# Fitting a minibinder to Porphyromonas shikimate kinase

The starting design is a 73-residue helical minibinder that rests its second and third helices, and the loop between them, against shikimate kinase from Porphyromonas.

Target sequence: MTPEDPRPIFLIGFSGVGKTTIGRHLAEMTGRTFVDTDAYIEKKYHSSITDMFACCGIDKFRKRETVILIELSQYKDLIIATGGGMPCTDNNIDIMKSRGTVVYLYNNMDSLTDRLEICKADRPLVAHLDKEGIRRYVEETLPKRELYYTQAHHTVDVSGMMTIEDEKRMAEHILSVLNTPKS

Starting design: MKLLDLYKEFLKKLKAQAKKLSIKEIDKFYDDFLDEVIEFLKKGGPYDKKEFDQFPAVEDEYDRIVDEKFKKK

A model of the two together, with the target as the first chain:
Amino acid sequence: MTPEDPRPIFLIGFSGVGKTTIGRHLAEMTGRTFVDTDAYIEKKYHSSITDMFACCGIDKFRKRETVILIELSQYKDLIIATGGGMPCTDNNIDIMKSRGTVVYLYNNMDSLTDRLEICKADRPLVAHLDKEGIRRYVEETLPKRELYYTQAHHTVDVSGMMTIEDEKRMAEHILSVLNTPKS
Amino acid sequence: MKLLDLYKEFLKKLKAQAKKLSIKEIDKFYDDFLDEVIEFLKKGGPYDKKEFDQFPAVEDEYDRIVDEKFKKK
């Protein structure tokens, strides 16, 4: 079942929360096109995010994120999984909310720590940290980012999502939320 | 004014001053350019996809100019 509003659906949340896997399921269920903003940036600039941080620094990367956010926000029928920091930079959260529907995928700190440890290699801010360092990073970063994430139109708790069936169930739940009018 | 005009103007200014400026000053030019693009994009739209697709080519030319400056060092 496809939402009637053709504007983008933005999935936001901390790195490792499952935005990409849930986003792909949502795109399949709705017939929309899936875009991962990190992959989109890497394709456009022919460079990994890790190399961009090393070469140009985080500030320039965040500006590139804002440019591609504005581009993508004008297209229709997208499911957009954003990088974890994208909503937290400039007025990006306001752009997302004015140009589409924003869904925050919440995950608790313990689950985030565990998930980030498994997939840290592709995440330049945590790639060189051990598990205790990752926990400290999450404890220091998540509260600051929650100031932006909680501005989303919807919050969905995805804590404990482990299997493909969990991911599919979570995507079905999100779609139900998106298709329920808020007066 | 079009987004392509911003790209062309940046490259023109960069090429005119590249040999004179330090790498740190060239980095500032690029940083200021990104701010200008973002401000331009916030005020208008929708923009043609082809205009956005030109942005990486601008950055490739910037990189070439920076590399050429290092080579002549």

Every structure and binding effect here is computed rather than measured, so treat each as a plausible estimate.

In the middle of the interface, binder Ile38 and Leu41 cover a patch formed by target Thr66, Val67 and Ile70. Charges surround it: aspartates on binder helix 2 pair with target Lys60 and Lys63, and binder Lys42 meets target Asp90. The binder's loop touches target Gln74, while its helix 3 runs past target Glu71, Lys44, Tyr45 and Arg64.

Each variant adds mutations to the best binder so far, called the reference, and is compared with it. The starting design is the first reference.

## Helix 2 and the surrounding charges

Q: What does D31R+L41Q do?

A: Computed binding goes down sharply, and the binder has no reliable placement. In the reference, binder Asp31 forms a salt bridge with target Lys63, and binder Leu41 lies against target Val67 and Ile70. Arginine would bring like charges together, and glutamine would put a polar amide on a greasy patch. Either could explain the loss.

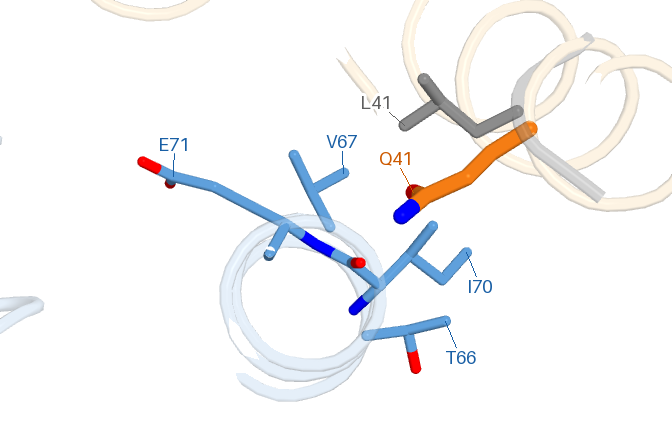
L41Q overlaid on the reference pose, with the old side chain in gray, the new one in orange, and target Thr66, Val67, Ile70 and Glu71 in blue. Here and below, any dashes link polar atoms that lie close in one sampled model; the text goes by what most predictions agree on, which may be fewer bonds.

Q: How does K42D+Y47R compare?

A: It ranks lower. Binder Lys42 pairs with target Asp90 and hydrogen bonds to target Asn91, whereas aspartate pairs with target Arg99. The pose shifts, and binder Asp27 and Tyr30 lose their contacts with target Lys60. In the loop, binder Arg47 keeps the backbone hydrogen bond to target Gln74. The new salt bridge apparently does not make up for the rearrangement.

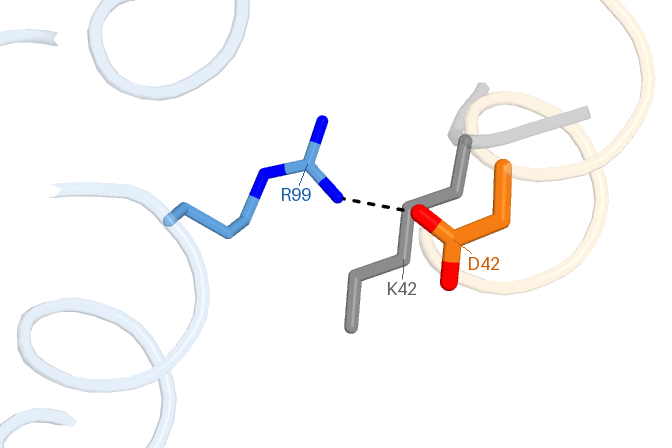
K42D beside target Arg99, with the old binder overlaid on the new pose.

Q: What happens with Y30N+E59R?

A: The result is a large predicted loss, with no dependable pose. Binder Tyr30 normally leans on target Lys60, while binder Glu59, on helix 3, touches target Tyr45 and pairs with target Arg64. Facing one arginine with another is a plausible cause, though this variant cannot separate the mutations.

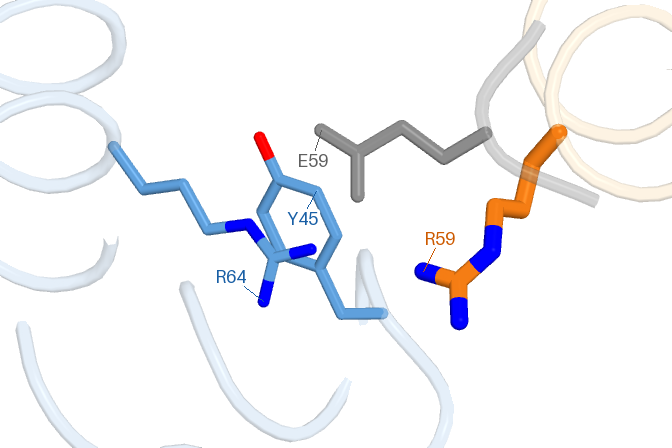
E59R overlaid on the reference pose near target Tyr45 and Arg64.

Q: And Y30N+F70R?

A: This variant ranks higher and becomes the reference. Binder Asn30 hydrogen bonds to target Lys60, replacing the tyrosine's packing with a polar contact suited to a lysine. Binder position 70, on helix 3, has no steady target contact on either side of this comparison. Neither mutation can claim the gain alone, but the tolerance for Asn30 points toward E59R as the previous variant's problem.

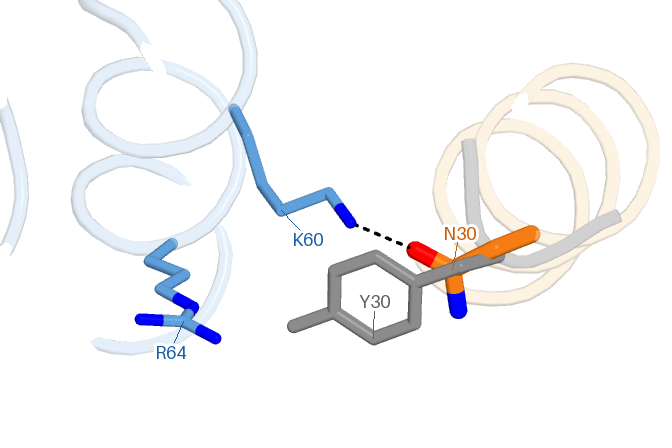
Y30N beside target Lys60 and Arg64.

Q: Where does K42I+D53S land?

A: It ranks far lower, and its placement is uncertain. Isoleucine cannot reproduce binder Lys42's polar links to target Asp90 and Asn91. On helix 3, serine removes binder Asp53's possible repulsion with target Glu71, but also the salt bridge it makes to target Lys44 in this reference. Giving up these charge pairs may outweigh any relief.

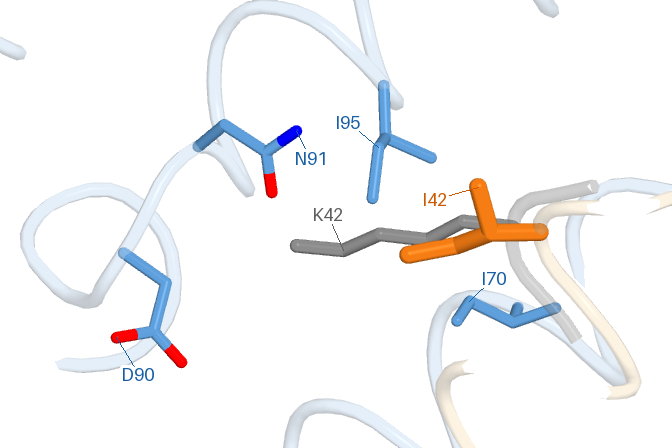
K42I among target Ile70, Asp90, Asn91 and Ile95.

## The hydrophobic center and its borders

Q: What is the effect of D31E+I38E?

A: The pair is predicted to weaken binding greatly, leaving no settled pose. Binder Asp31 only grazes target Lys63 in this reference, but binder Ile38 nestles against target Lys63, Thr66 and Val67. Burying a charge there means stripping away its water, which makes I38E the likelier cause.

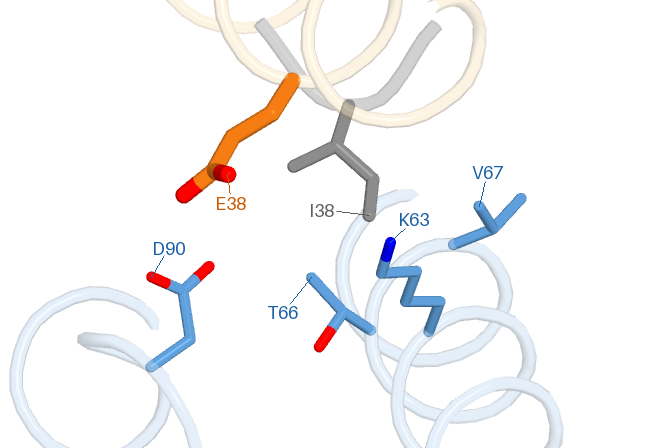
I38E overlaid on the reference pose near target Lys63, Thr66, Val67 and Asp90.

Q: How about I38W+P56I?

A: Computed binding falls steeply, and no clear docking emerges. Tryptophan is hydrophobic but may be too large for binder Ile38's place beside target Thr66 and Val67. The other mutation replaces binder Pro56, which touches target Lys44 and Tyr45, with a branched side chain, so the trouble could lie on either helix.

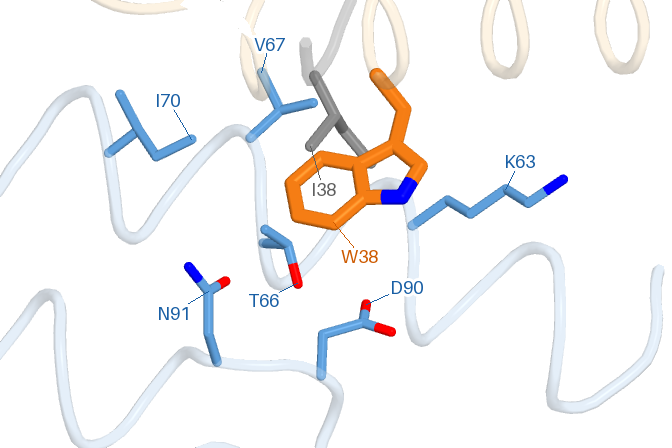
I38W with nearby target residues including Lys63, Thr66, Val67 and Ile70.

Q: What comes of N30E+L41Y?

A: A large loss is predicted, without a trustworthy pose. Binder Asn30 hydrogen bonds to target Lys60, and glutamate could in principle pair with that lysine too. Tyrosine may fit poorly where binder Leu41 meets target Val67 and Ile70, but the contacts do not settle the cause.

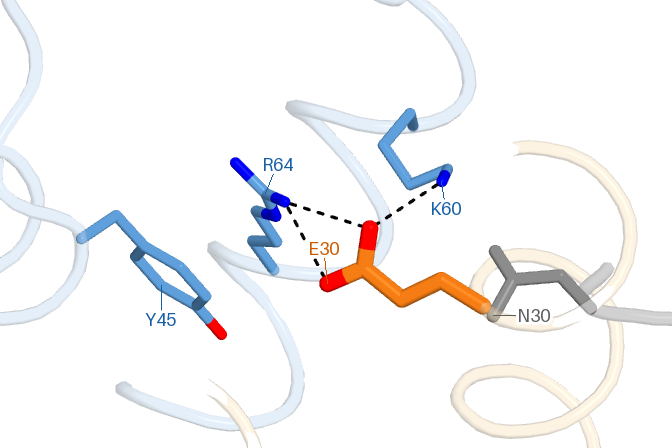
N30E near target Tyr45, Lys60 and Arg64.

Q: How does Y47F+E59P fare?

A: It ranks far below the reference and cannot be placed with confidence. Binder Tyr47 holds target Gln74 through a backbone hydrogen bond, which phenylalanine should also allow. Proline, however, removes binder Glu59's charge opposite target Arg64 and could distort helix 3, making it the stronger suspect.

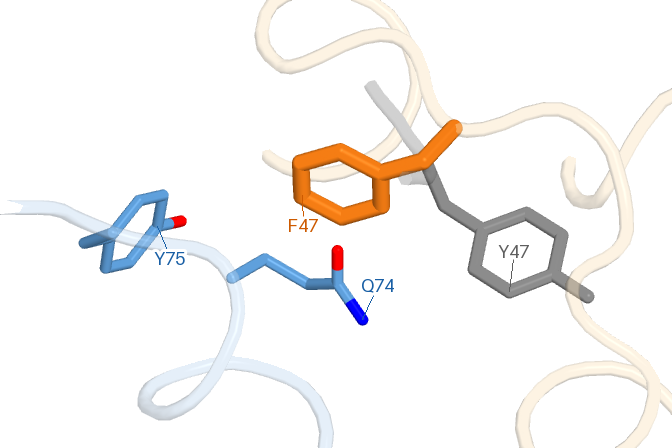
Y47F beside target Gln74 and Tyr75.

Q: What does I38Q+Y62G change?

A: It is predicted to diminish binding severely, and the pose is unresolved. Glutamine puts a polar group where binder Ile38 covers target Thr66 and Val67. Binder Tyr62 only brushes target Lys60, but glycine could loosen helix 3. Charged, bulky and polar replacements for binder Ile38 have now all accompanied large losses, though always with a second mutation.

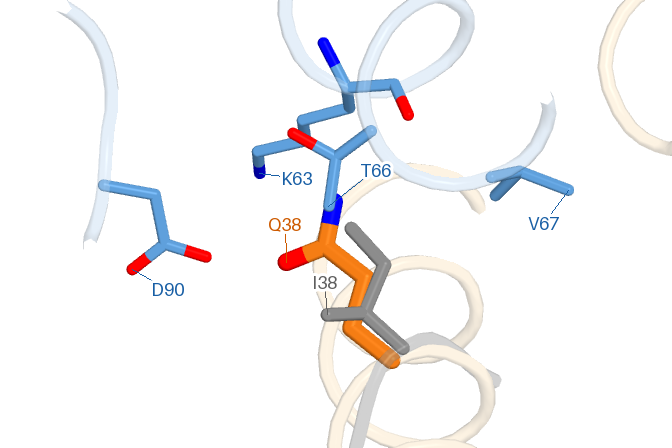
I38Q overlaid on the reference pose near target Lys63, Thr66, Val67 and Asp90.

## The face of helix 3

Q: What follows from D35E+E59R?

A: Computed binding goes down by a wide margin. Binder Glu35 preserves the aspartate's salt bridge to target Lys63. Binder Arg59 still touches target Tyr45, but now sets a positive charge beside target Arg64, the glutamate's former partner. Binder Asn30 and Pro46 also lose their contacts, although binder Asp31 gains a bridge to target Lys60. Repulsion at binder position 59 would fit both E59R variants.

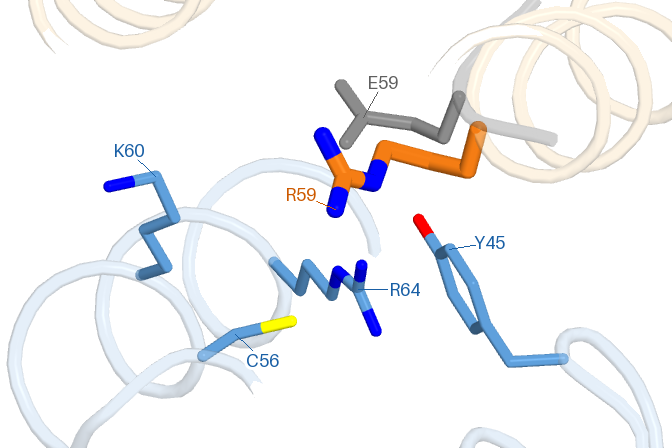
E59R among target Tyr45, Cys56, Lys60 and Arg64.

Q: How does F55L+P56Y compare?

A: It brings a large predicted gain and becomes the reference. Binder Tyr56 keeps the proline's contacts with target Lys44 and Tyr45, extends to target Ile68 and Glu71, and hydrogen bonds to that glutamate. Binder Leu55 stays on target Val67 but gives up the phenylalanine's contact with target Tyr45. Aspartates on binder helix 2 also gain contacts with target Lys60 and Lys63.

Tyrosine seems well matched to this mixed surface, offering a ring for packing and a hydroxyl for the acid. Replacing proline may also steady the helix, though the two mutations' contributions cannot be separated.

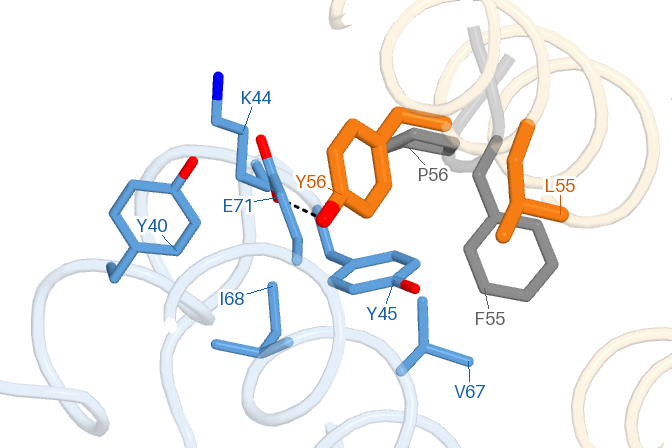
F55L+P56Y beside target Tyr40, Lys44, Tyr45, Val67, Ile68 and Glu71.

## The loop and its flanking residues

Q: What happens with K42R+V66I?

A: Computed binding is essentially unchanged, so the reference stays. Like lysine, binder Arg42 pairs with target Asp90 and hydrogen bonds to target Asn91, suggesting that either positive side chain serves. On helix 3, binder Ile66 just reaches target Cys55, where valine has no steady contact.

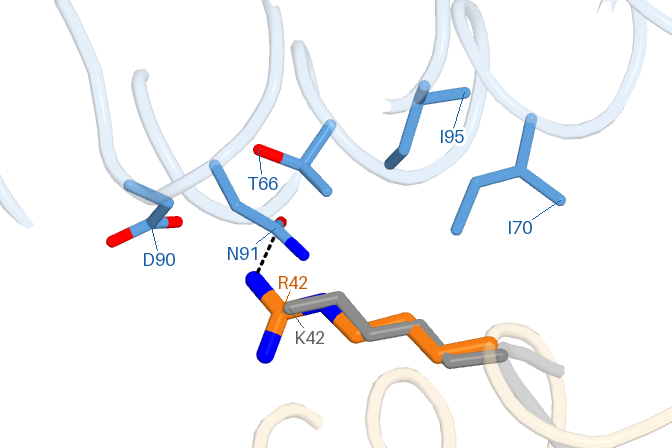
K42R near target Asp90 and Asn91, with Thr66, Ile70 and Ile95 also drawn.

Q: And K42R+F52L?

A: This one ranks far lower. Binder Arg42 again keeps its partners, so suspicion falls on F52L. Binder Phe52, early in helix 3, spreads its ring across target Val67, Ile70, Glu71 and Gln74, of which leucine reaches only Glu71. Binder Pro46 also slips off target Gln74. The smaller side chain probably leaves the hydrophobic center poorly covered.

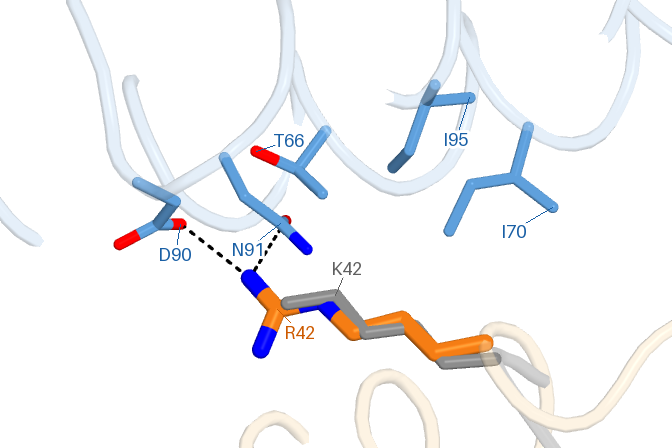
K42R among target Thr66, Ile70, Asp90, Asn91 and Ile95.

Q: Where does K42R+P46Y land?

A: It is predicted to weaken binding markedly, with no convincing pose. Since Arg42 is tolerated alongside V66I, P46Y is the likelier cause. Binder Pro46 rests on target Gln74, and its rigid ring may hold the loop in a shape that tyrosine does not maintain.

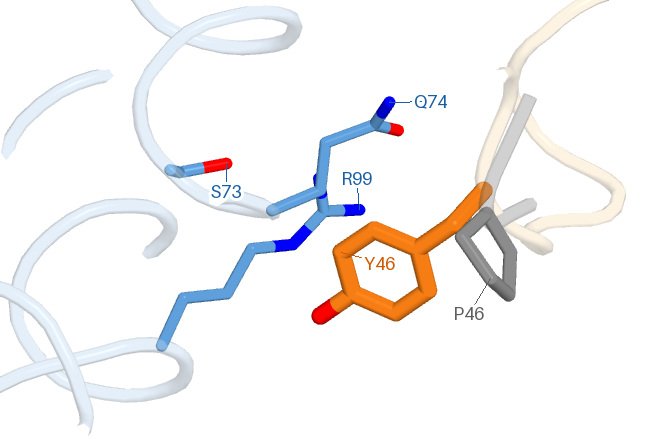
P46Y overlaid on the reference pose near target Ser73, Gln74 and Arg99.

Q: What is the effect of G45N+K71A?

A: The variant ranks about level with the reference and is not carried forward. In the loop, binder Asn45 adds a glancing contact with target Gln74, while binder Pro46 loses its own. Binder position 71, near the chain's end, makes no steady contact as lysine or alanine. Small changes at this edge seem to be tolerated.

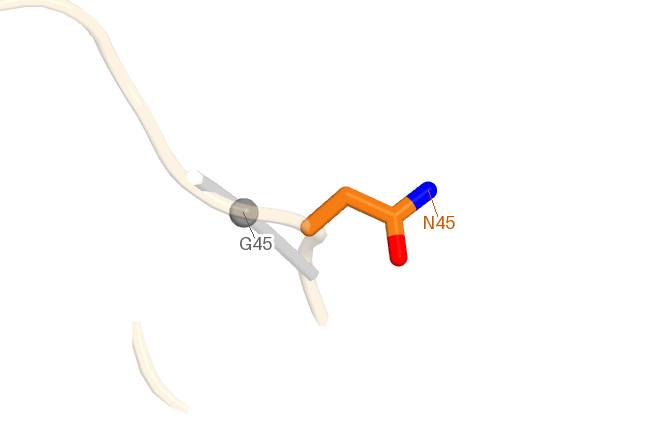
G45N, with no target residue close enough to be drawn.

Q: What does L11Y+P46Y do?

A: Computed binding drops a long way, and the binder adopts a different pose. Binder Tyr46 trades the proline's contact with target Gln74 for target Arg7, Pro8, Lys76 and Arg99, hydrogen bonding to the backbone of the last. On helix 1, binder Tyr11 skims target Lys44, where leucine has no steady contact. Both P46Y variants disturb the pose, supporting a structural role for the proline.

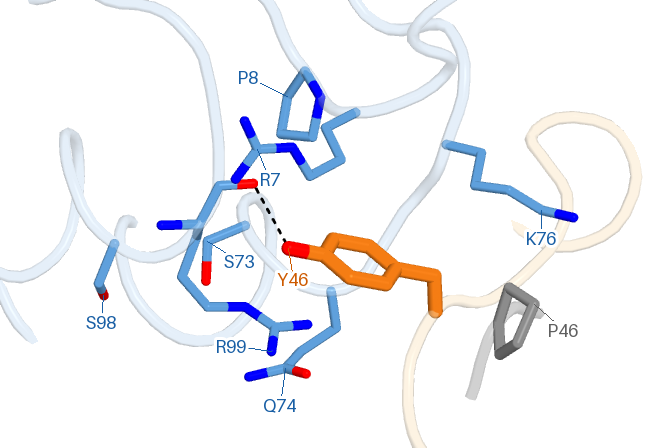
P46Y near target residues including Arg7, Pro8, Lys76 and Arg99, with the old binder overlaid on the new pose.

Q: How does Y47I+F52L fare?

A: It gives a predicted loss. Binder Ile47 retains the backbone hydrogen bond to target Gln74, but binder Leu52 again loses the phenylalanine's reach to target Val67, Ile70 and Gln74. Nearby, binder Pro46 no longer rests on target Gln74, nor binder Tyr56 on target Glu71. Reduced packing fits both F52L variants, though the contacts do not explain why this loss is smaller.

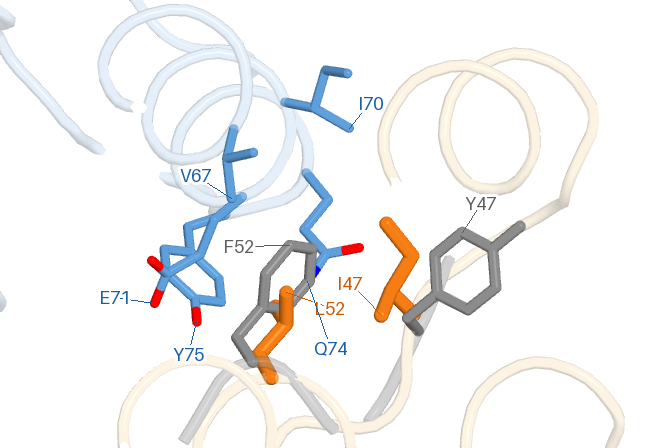
Y47I+F52L beside target Val67, Ile70, Glu71, Gln74 and Tyr75.

## The whole interface

The best design overall carries Y30N+F55L+P56Y+F70R and ranks far higher than the start.

Final design: MKLLDLYKEFLKKLKAQAKKLSIKEIDKFNDDFLDEVIEFLKKGGPYDKKEFDQLYAVEDEYDRIVDEKRKKK

Its interface is predicted with confidence. In this complex, binder Asp63 joins Glu59 in pairing with target Arg64. Binder Arg70 hydrogen bonds to the backbone of target Cys55, although it shows no steady contact when first introduced.

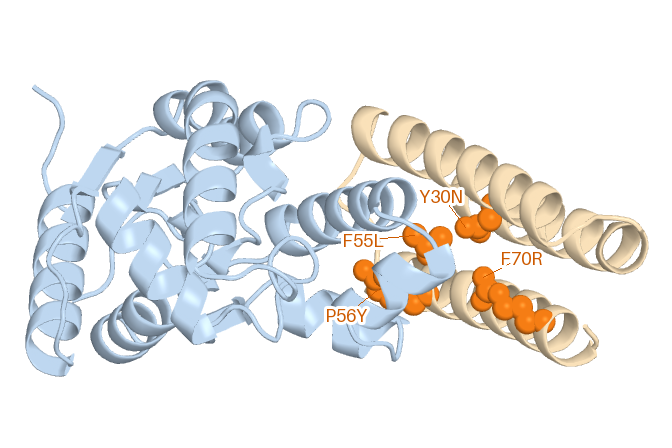
The final complex, with the target in pale blue, the binder in pale orange, and the side chains of Y30N+F55L+P56Y+F70R as orange spheres.

## What this target wants from a binder

The predictions favor a closely fitted hydrophobic center over target Val67 and Ile70, with medium aliphatic side chains at binder positions 38, 41 and 55 and a phenylalanine ring at 52. Beside it, they favor tyrosine at binder position 56, tested together with Leu55, spanning target Lys44, Tyr45, Ile68 and Glu71.

Around that center, they favor complementary charges. Binder acids at 27, 31 and 35 face target Lys60 and Lys63, with binder Asn30 adding a hydrogen bond. Binder acids at 59 and 63 face target Arg64, and lysine or arginine at binder position 42 meets target Asp90 and Asn91. In the binder's loop, proline is favored at 46. The backbone bond at 47 can survive a new side chain, although no variant changed there ranks higher.

Because mutations come in pairs, the cautions are inferences. The predictions argue against reversing the binder's charges at 31, 42 or 59, putting polar or oversized residues at 38 or 41, shrinking Phe52, placing tyrosine at 46, and introducing proline or glycine into the middle of helix 3.